Q: Which surface of the target does this binder cover, and what are the starting sequences?
The target, a Peptidase C39-like domain-containing protein from Spirosoma: MAETMYFTIAGEMPKIAQPSDSTCWAAVGTMMVSWRDQVSYSIETAIDNLGSDFRYLFDNNLSLMPDRNEDFATATGMKFNWPRCETPESILQLLQNYGPLLVIDDETPDSINFLRHARIIIGIDGESTPSKIYLSIINPDGGFTQDELFETFTAKYESLADDSRYKVQMMHY
The starting binder, a 66-residue minibinder: NEEDFKNFQKRIKELFEELKEALEAKEKGEDAEDKIELVLLRIKIKIASYARKLIRDKIYEKFYGQ

In silico complex, binder last:
């Protein structure tokens, strides 16, 4: 577990704040395609490239419903797999192999109300603090990078993972 | 629903397999205590998450649905 548990993605990823409460998907999508191309796209430009269905959602300030996640991955050219219990080691390997990881989670895992949200994992650090593992995550709610304990991430991620509507909870190149 | 429970079963099985691996490493004399602690915490989280999901689904059904 403790060997070389430290990684940060190569390349630059712009930190983009979502323009409304419903549009985290647009911000993270823009950040992912910007990283892929190493170009800082505006959200407007990135959404124009996704096609009319996503343009409609964005123009009307609509959420990306879970049953559209696979379509969204296809439109952005991202790969996806069905949810599994991620370990620190599996996150490290995903980052090493594919770069940034778009994840969909529940920001209020202790609440009876879901707060579905999309964020981007860009790094992992299991070496700076003994017996603790942190993920470096870009949060479009404000457009900033945060460090989050792996167990805290797990609570958010696993809150949605058994729900059959969330067959796609992680996307990457 | 039935698919949700199957998803939970698959994921909880994965966690118990990880626990088994961590316990086997400890029996071989490896320093596995932190790994065991983390896996146990993840199991607790998964069980609590599924229980909370069942409660959330029941509340939704009662107030908005069928």
């Amino acid at each position: 577990m403790a060997e070389t548990m430290y990684f940060t993605i190569a390349g630059e990823m712009p930190k983009i704040a979502q323009p409304s409460d419903s549009t985290c998907w647009a911000a993270v999508g823009t950040m992912m395609v910007s990283w892929r191309d190493q170009v800082s796209y505006s959200i407007e430009t990135a959404i124009d490239n996704l096609g009319s269905d996503f343009r409609y959602l964005f123009d009307n300030n609509l959420s990306l419903m879970p049953d559209r996640n696979e379509d969204f991955a296809t439109a952005t050219g991202m790969k996806f797999n069905w949810p599994r219990c991620e370990t620190p080691e599996s996150i490290l390997q995903l980052l090493q192999n594919y770069g940034p990881l778009l994840v969909i989670d529940d920001e209020t895992p202790d609440s009876i109300n879901f707060l579905r949200h999309a964020r981007i994992i860009i790094g992992i650090d299991g070496e700076s603090t003994p017996s603790k593992i942190y993920l470096s995550i870009i949060n479009p709610d404000g457009g900033f990078t945060q460090d989050e304990l792996f167990e805290t991430f797990t609570a958010k991620y696993e809150s949605l993972a058994d729900d059959s509507r969330y067959k796609v909870q992680m996307m990457h190149y | 629903n039935e698919e949700d429970f199957k998803n939970f079963q698959k994921r909880i099985k994965e966690l118990f397999e990880e626990l088994k691996e961590a316990l086997e490493a400890k029996e071989k004399g490896e320093d596995a205590e932190d790994k065991i602690e983390l896996v146990l915490l993840r199991i607790k989280i998964k069980i609590a998450s599924y229980a909370r999901k069942l409660i959330r689904d029941k509340i939704y059904e009662k107030f908005y649905g069928q």

A: The binder lays two helices against a target helix running from Phe150 to Ala161 and the loops around it: Trp82 to Thr87, Pro109 to Phe114, Ser128 to Ser131, and Asp162 to Ser164. Glu151, Glu158, Asp162 and Asp163 make much of this surface acidic, while Pro83, Cys85 and Ile112 offer less polar spots. Structures and binding effects alike are computed by a structure prediction model, not measured.

Q: The first round is R11F. In the starting binder, helix 1 residue Arg11 hydrogen-bonds to the backbone of the target's Pro83 and Arg84, lies against Cys85 and Ala161, and forms salt bridges with Glu158 and Asp162. What does phenylalanine do there?

A: The predicted effect is negative, so the starting binder remains the parent sequence. The model gives no trustworthy placement for Phe11. A likely reason is that phenylalanine can neither pair with the acids nor replace the side chain's hydrogen bonds.

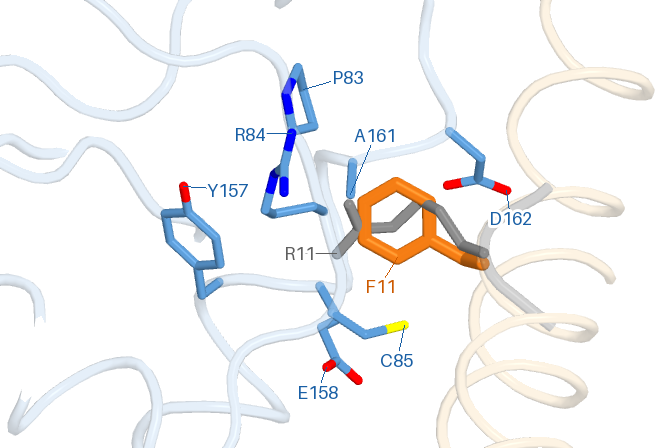
R11F on the binder, with the old side chain in gray, the new one in orange and the target's Pro83, Arg84, Cys85, Tyr157, Glu158, Ala161 and Asp162 in blue. These views use one predicted model apiece and draw its polar contacts as dashes; the text goes by what most predictions agree on, which may be fewer bonds.

Q: Next come two helix 2 substitutions together, L38F and I45R. Leu38 rests on the target's Pro88, and Ile45 on Thr154 and Ala155. How does the pair fare?

A: Predicted affinity is higher, and the double variant becomes the parent sequence. Phe38 now lies against Phe150 and Glu151. Arg45 keeps Thr154 and Ala155, adds a hydrogen bond to Thr154 and forms a salt bridge with Glu158. The binder's Arg42 also gains a salt bridge with Glu158, while Asn7 and Phe8 lose their contacts with Asp162. Added positive charge near Glu158 probably helps, but the round cannot divide the credit between the substitutions.

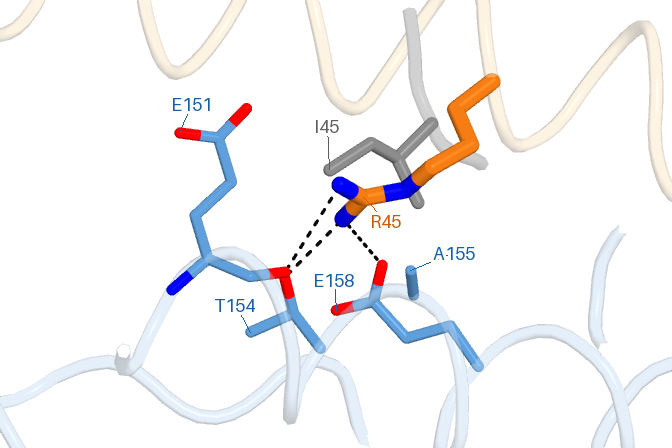
I45R on the binder, with the target's Glu151, Thr154, Ala155 and Glu158.

Q: What about D4N with R42H? Asp4 hydrogen-bonds to Ser164, side chain and backbone, though it sits near the like-charged Asp163. Arg42 hydrogen-bonds to the backbone of Glu86, touches Thr154 and pairs with Glu158.

A: The predicted effect is strongly negative, and the parent sequence stands. Neither new residue has a reliable modelled position. Histidine is shorter than arginine and usually neutral, so it may not hold Glu158 as well; D4N could also contribute.

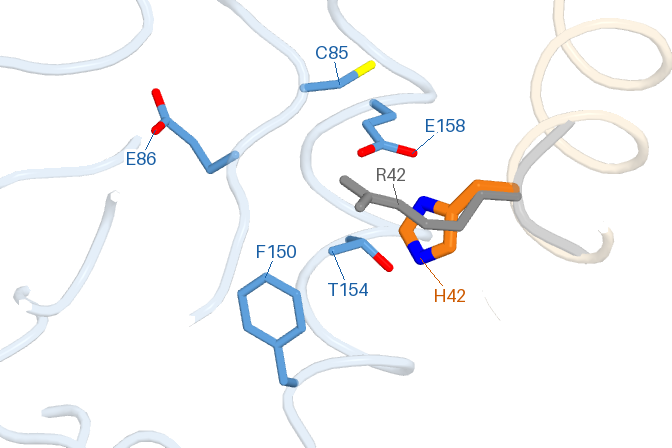
R42H laid onto the earlier design's pose, with the target's Cys85, Glu86, Phe150, Thr154 and Glu158.

Q: D34E lengthens an acidic side chain on helix 2. Asp34 only grazes the target's Pro130. Does the extra reach matter?

A: The predicted effect is neutral, and the parent sequence is kept. Glu34 does reach further, resting on Thr129 and Pro130 and hydrogen-bonding to Ser131, side chain and backbone. The contacts don't explain why this brings no gain; perhaps this edge of the interface counts for little.

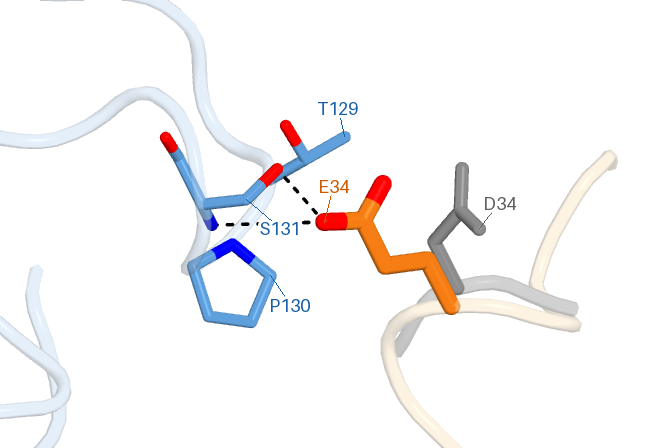
D34E on the binder, with the target's Thr129, Pro130 and Ser131.

Q: Now D34F and Y60L together. Asp34 has that same light touch on Pro130, and Tyr60 has no lasting contact with the target. What follows?

A: Predicted affinity is lower, so the parent sequence stays. Phe34 merely brushes Ser131, and Leu60 still touches nothing consistently. Elsewhere, Asn7 and Lys53 gain contacts with Asp162 and Asp163, but Ser49 loses a hydrogen bond to Asp162 and Arg56 comes near the like-charged Arg165. Those last two shifts may account for the drop, though neither substitution can be singled out.

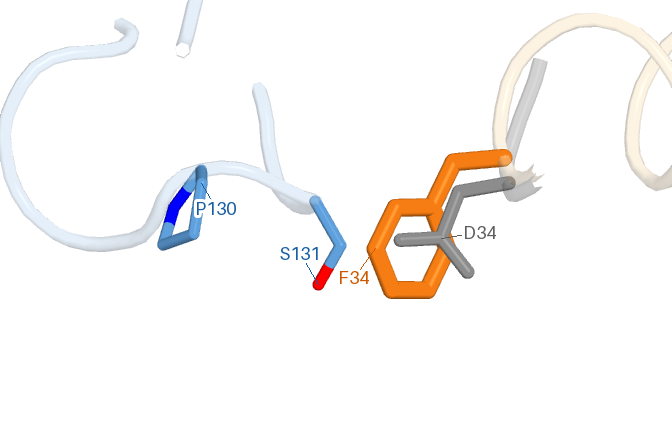
D34F on the binder, with the target's Pro130 and Ser131.

Q: L15A and I59V both trim greasy side chains. Leu15, on helix 1, rests on the target's Cys85; Ile59, on helix 2, lightly touches Ile112. Is the smaller size tolerated?

A: Predicted affinity is much lower, and the parent sequence is unchanged. The model places neither Ala15 nor Val59 with confidence. Lost nonpolar bulk is a plausible cause, with the larger cut at position 15, but the round doesn't separate the two.

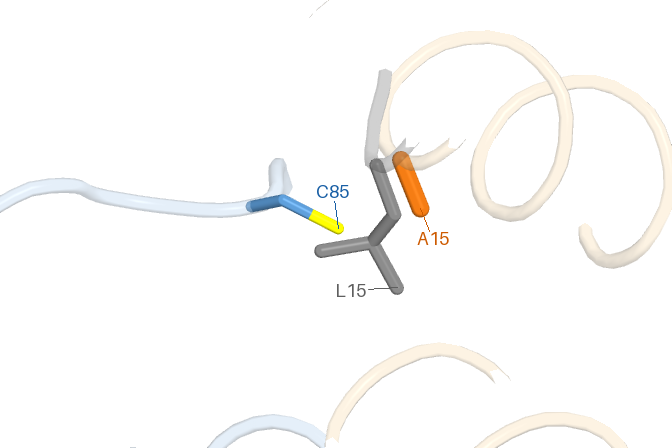
L15A on the binder, with the target's Cys85.

Q: L15A returns, this time beside E14Q. Glu14 lies against the target's Arg84 and hydrogen-bonds to the backbone of Cys85, where Leu15 also rests. What is the result?

A: Again the predicted effect is strongly negative, and the parent sequence holds. No dependable pose emerges for Gln14 or Ala15. Glutamine removes a negative charge beside Arg84 and alanine removes bulk beside Cys85, so either loss could matter. L15A has now appeared in two large drops, but never alone.

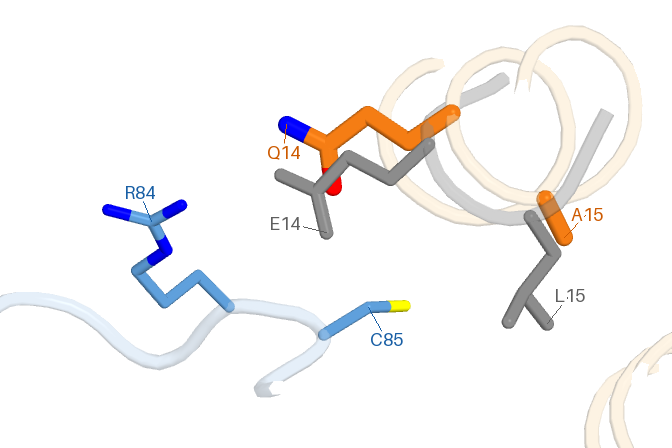
E14Q and L15A on the binder, with the target's Arg84 and Cys85.

Q: F8M comes with R45K. Phe8 makes slight contact with the target's Asp162. Arg45 hydrogen-bonds to Thr154, lies against Thr154 and Ala155, and pairs with Glu158. Lysine keeps the positive charge, so is it a fair substitute?

A: The pair carries a large predicted loss of affinity, and the parent sequence remains. Neither Met8 nor Lys45 has a confidently modelled position. If R45K is responsible, positive charge alone is not enough there, but F8M may be the cause instead.

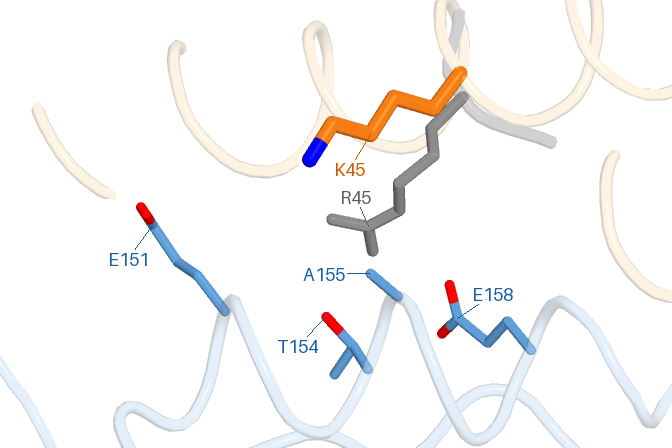
R45K on the binder, with the target's Glu151, Thr154, Ala155 and Glu158.

Q: Two tryptophans arrive together in N1W and R42W. Asn1, in the loop before helix 1, just reaches the target's Ser164. Arg42 still has its hydrogen bond to the Glu86 backbone, its contact with Thr154 and its salt bridge with Glu158. What changes?

A: Predicted affinity falls sharply, and the parent sequence is retained. The model cannot settle either tryptophan. At position 42, a bulky neutral ring cannot pair with Glu158, which probably hurts; the share due to N1W is unknown.

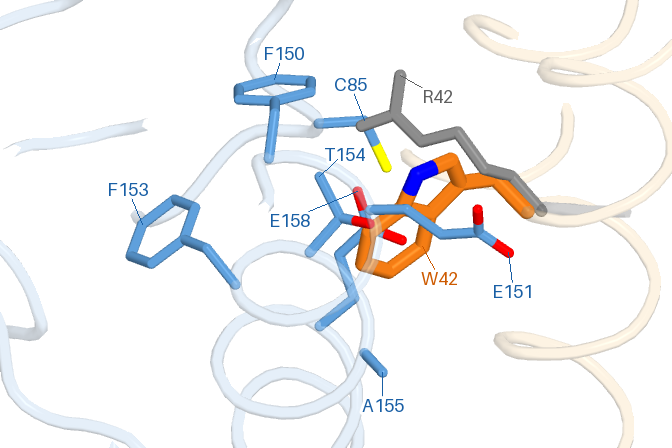
R42W laid onto the earlier design's pose, with the target's Cys85, Phe150, Glu151, Phe153, Thr154, Ala155 and Glu158.

Q: K10R and E18L both fall on helix 1. Lys10 has no steady contact with the target, while Glu18 rests on Thr87. What do they do together?

A: The predicted effect is positive, and this double variant becomes the parent sequence. Arg10 still makes no steady contact, and Leu18 stays on Thr87. Glu14 adds contact with Cys85, and the binder's Asp57 is no longer close to the like-charged Asp163. Leucine may simply suit the contact with Thr87 better than a charged side chain, but the two substitutions are not tested apart.

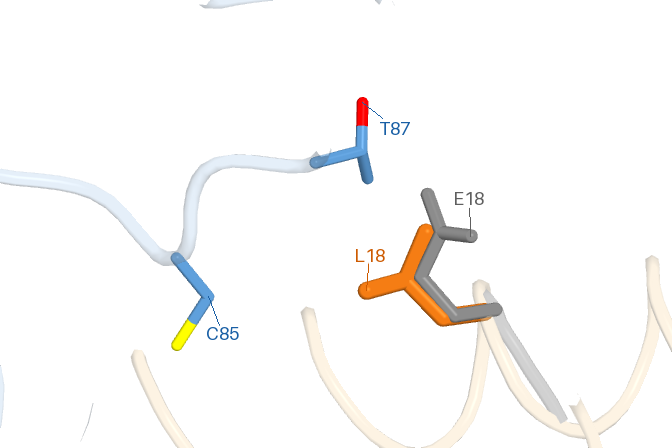
E18L on the binder, with the target's Cys85 and Thr87.

Q: Position 11 comes up again, with R11H alone. In the current parent sequence, Arg11 hydrogen-bonds to the backbone of the target's Pro83 and rests on Cys85. How does histidine compare?

A: Predicted affinity is higher, and R11H joins the parent sequence. His11 keeps both contacts, adds Ala161 and hydrogen-bonds to Asp162. Asn7 and Phe8 regain contact with Asp162, while Ser49 and Lys53 lose theirs. Histidine is more compact than arginine yet, unlike phenylalanine, can still hydrogen-bond, which may be why it suits this spot.

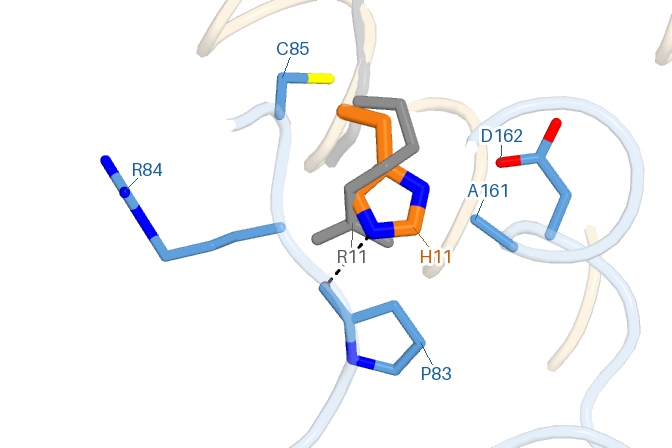
R11H on the binder, with the target's Pro83, Arg84, Cys85, Ala161 and Asp162.

Q: D34L makes position 34 greasy. Asp34 now lies against the target's Thr129 and Pro130 and hydrogen-bonds to Ser131. Does losing that polarity cost anything?

A: Predicted affinity is essentially unchanged, and the parent sequence stays as it is. Leu34 keeps only Pro130. The missing hydrogen bond to Ser131 therefore seems to matter little, perhaps because the contact with Pro130 makes up for it.

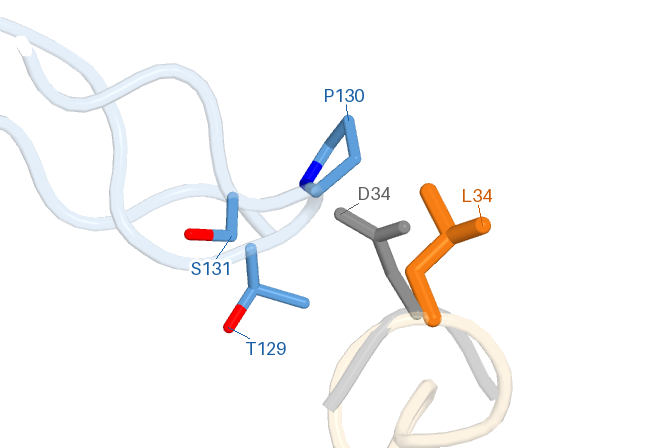
D34L on the binder, with the target's Thr129, Pro130 and Ser131.

Q: R42F changes position 42 by itself. Arg42 has the same three partners as before: the Glu86 backbone, Thr154 and Glu158. What does an aromatic ring do alone?

A: The predicted effect is strongly negative, and the parent sequence is kept. Phe42 has no trustworthy placement. With no companion substitution, the loss belongs to this change, and the likely reason is that phenylalanine offers neither charge nor hydrogen bonds.

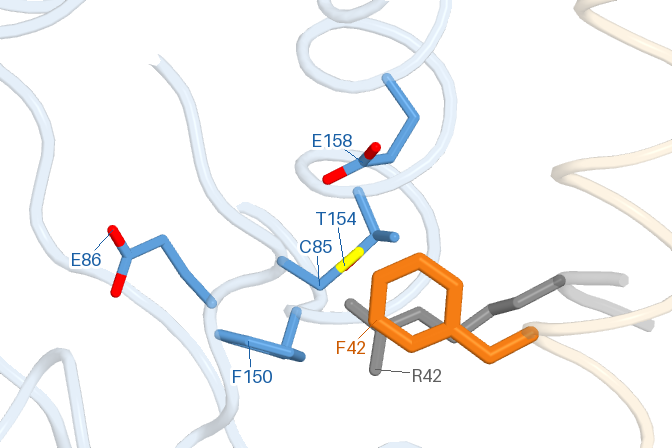
R42F on the binder, with the target's Cys85, Glu86, Phe150, Thr154 and Glu158.

Q: And R42P, which puts proline in the middle of helix 2 in place of the arginine that holds Glu86, Thr154 and Glu158?

A: It brings a large predicted loss, leaving the parent sequence in place. The model finds no reliable pose for Pro42. Proline tends to disrupt helices, and it also lacks arginine's charge, so both the fold and the contacts may suffer.

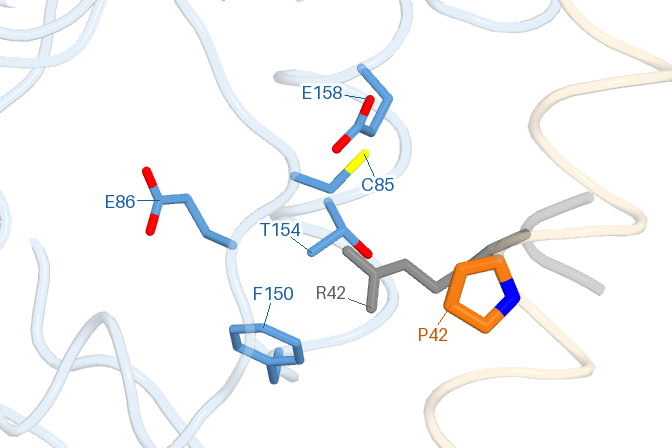
R42P on the binder, with the target's Cys85, Glu86, Phe150, Thr154 and Glu158.

Q: R42Q is gentler. Glutamine could still hydrogen-bond to the Glu86 backbone, but it gives up the charge facing Glu158. Is polarity enough?

A: Predicted affinity is much lower here too, and the parent sequence does not change. Gln42 is not placed with confidence. Being polar seems insufficient; the missing positive charge, the shorter reach or both could explain it.

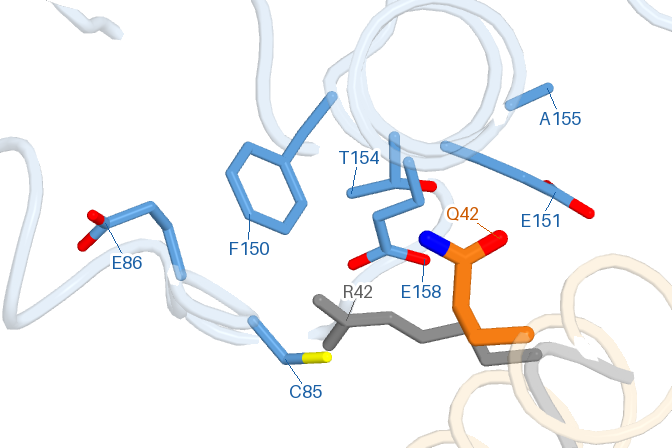
R42Q laid onto the earlier design's pose, with the target's Cys85, Glu86, Phe150, Glu151, Thr154, Ala155 and Glu158.

Q: R42E reverses the charge at the residue that pairs with Glu158 and hydrogen-bonds to the backbone of Glu86. What is predicted?

A: A strongly negative effect, so the parent sequence stands. Glu42 has no dependable modelled position. A negative side chain near Glu86 and Glu158 would be expected to repel them.

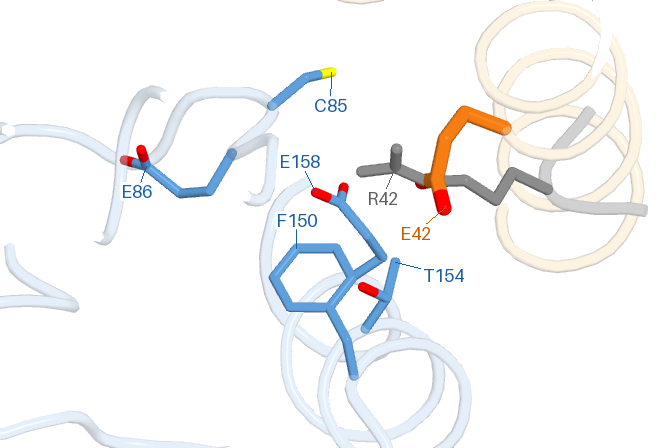
R42E on the binder, with the target's Cys85, Glu86, Phe150, Thr154 and Glu158.

Q: D34V and R52Y are made together on helix 2. Asp34 touches the target's Thr129 and Pro130 and hydrogen-bonds to Ser131. Arg52 hydrogen-bonds to the backbone of Pro109 and lies against Asp110 and Ile112. How do the replacements do?

A: The predicted effect is negative, and the parent sequence remains. Val34 just brushes Ser131, and Tyr52 just brushes Asp110. Arg45 and Ser49 lose hydrogen bonds to the backbone of Glu151 and Ser159, and Ile55 loses Ile112. The generally thinner contact may explain the drop, but the blame cannot be assigned to one substitution.

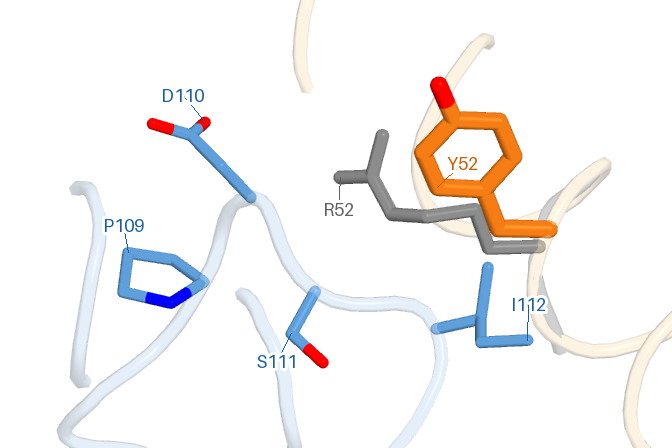
R52Y on the binder, with the target's Pro109, Asp110, Ser111 and Ile112.

Q: R42S and K46D remove two positive charges from helix 2. Arg42 has its usual partners, Glu86, Thr154 and Glu158. Lys46 hydrogen-bonds to the Glu158 backbone and forms a salt bridge with Asp162. What then?

A: Predicted affinity drops by a large margin, and the parent sequence is kept. Neither Ser42 nor Asp46 is confidently placed. Losing positive charge against an acidic surface is the probable reason, though K46D's own effect stays unknown.

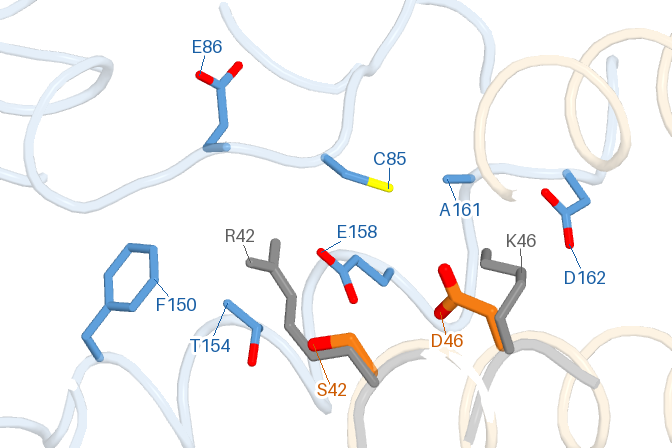
R42S and K46D laid onto the earlier design's pose, with the target's Cys85, Glu86, Phe150, Thr154, Glu158, Ala161 and Asp162.

Q: E3L is paired with R52Q. Glu3 rests on the target's Ser164, and Arg52 holds the Pro109 backbone, Asp110 and Ile112. Does this pair shift anything?

A: The predicted effect is neutral, and the parent sequence stays. Leu3 still rests on Ser164, while Gln52 has only light contact from Pro109 to Ile112. Arg45 and Ser49 lose the same backbone hydrogen bonds as in the D34V and R52Y round, here without a drop, so those bonds may not be decisive.

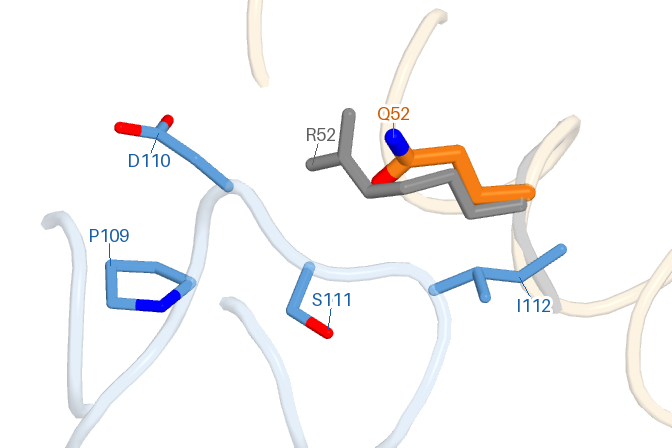
R52Q on the binder, with the target's Pro109, Asp110, Ser111 and Ile112.

Q: Which sequence is the overall best, then?

A: It is the parent sequence that came out of the R11H round, carrying K10R, R11H, E18L, L38F and I45R. Its predicted affinity is far higher than the starting binder's, and its modelled interface is confident. Whether it really binds is unknown.
The best design: NEEDFKNFQRHIKELFELLKEALEAKEKGEDAEDKIEFVLLRIKRKIASYARKLIRDKIYEKFYGQ

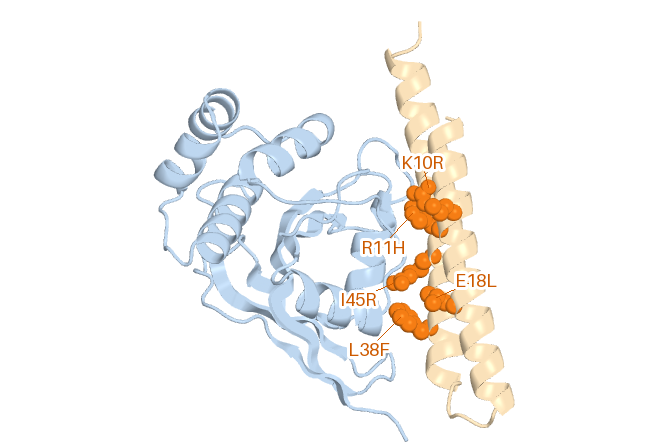
The whole final complex, with the target in pale blue, the binder in pale orange and the side chains that differ from the start as orange spheres.

Q: What does this target want from a binder?

A: Above all, the predictions favor arginine at position 42, facing Glu86, Thr154 and Glu158. Phenylalanine, proline, glutamine and glutamate each fail there alone, and histidine, tryptophan and serine fail in pairs. Neither polarity nor bulk stands in for it.

Position 11, near Pro83, Cys85 and Asp162, favors a compact side chain that can hydrogen-bond: histidine does better than arginine, and phenylalanine does worse. Arginine at 45, beside Thr154, and phenylalanine at 38, near Phe150, look favorable, but they arrive together. Leucine at 18, on Thr87, likewise comes with K10R.

Leucine at 15, against Cys85, is probably worth keeping, since both pairs containing alanine there fall sharply. Lysine at 46 suits the acidic Asp162 on paper, but its only test is tied to a change at 42.

Position 34 is forgiving: glutamate and leucine are neutral alone, and the losses with phenylalanine and valine come in pairs. Position 52 is less clear, as glutamine passes in one pair while tyrosine sits in a losing one.

What to avoid is taking positive charge away from the Glu158 side of the interface, putting proline within helix 2, or trimming the greasy contact at Cys85, with that last warning the least certain.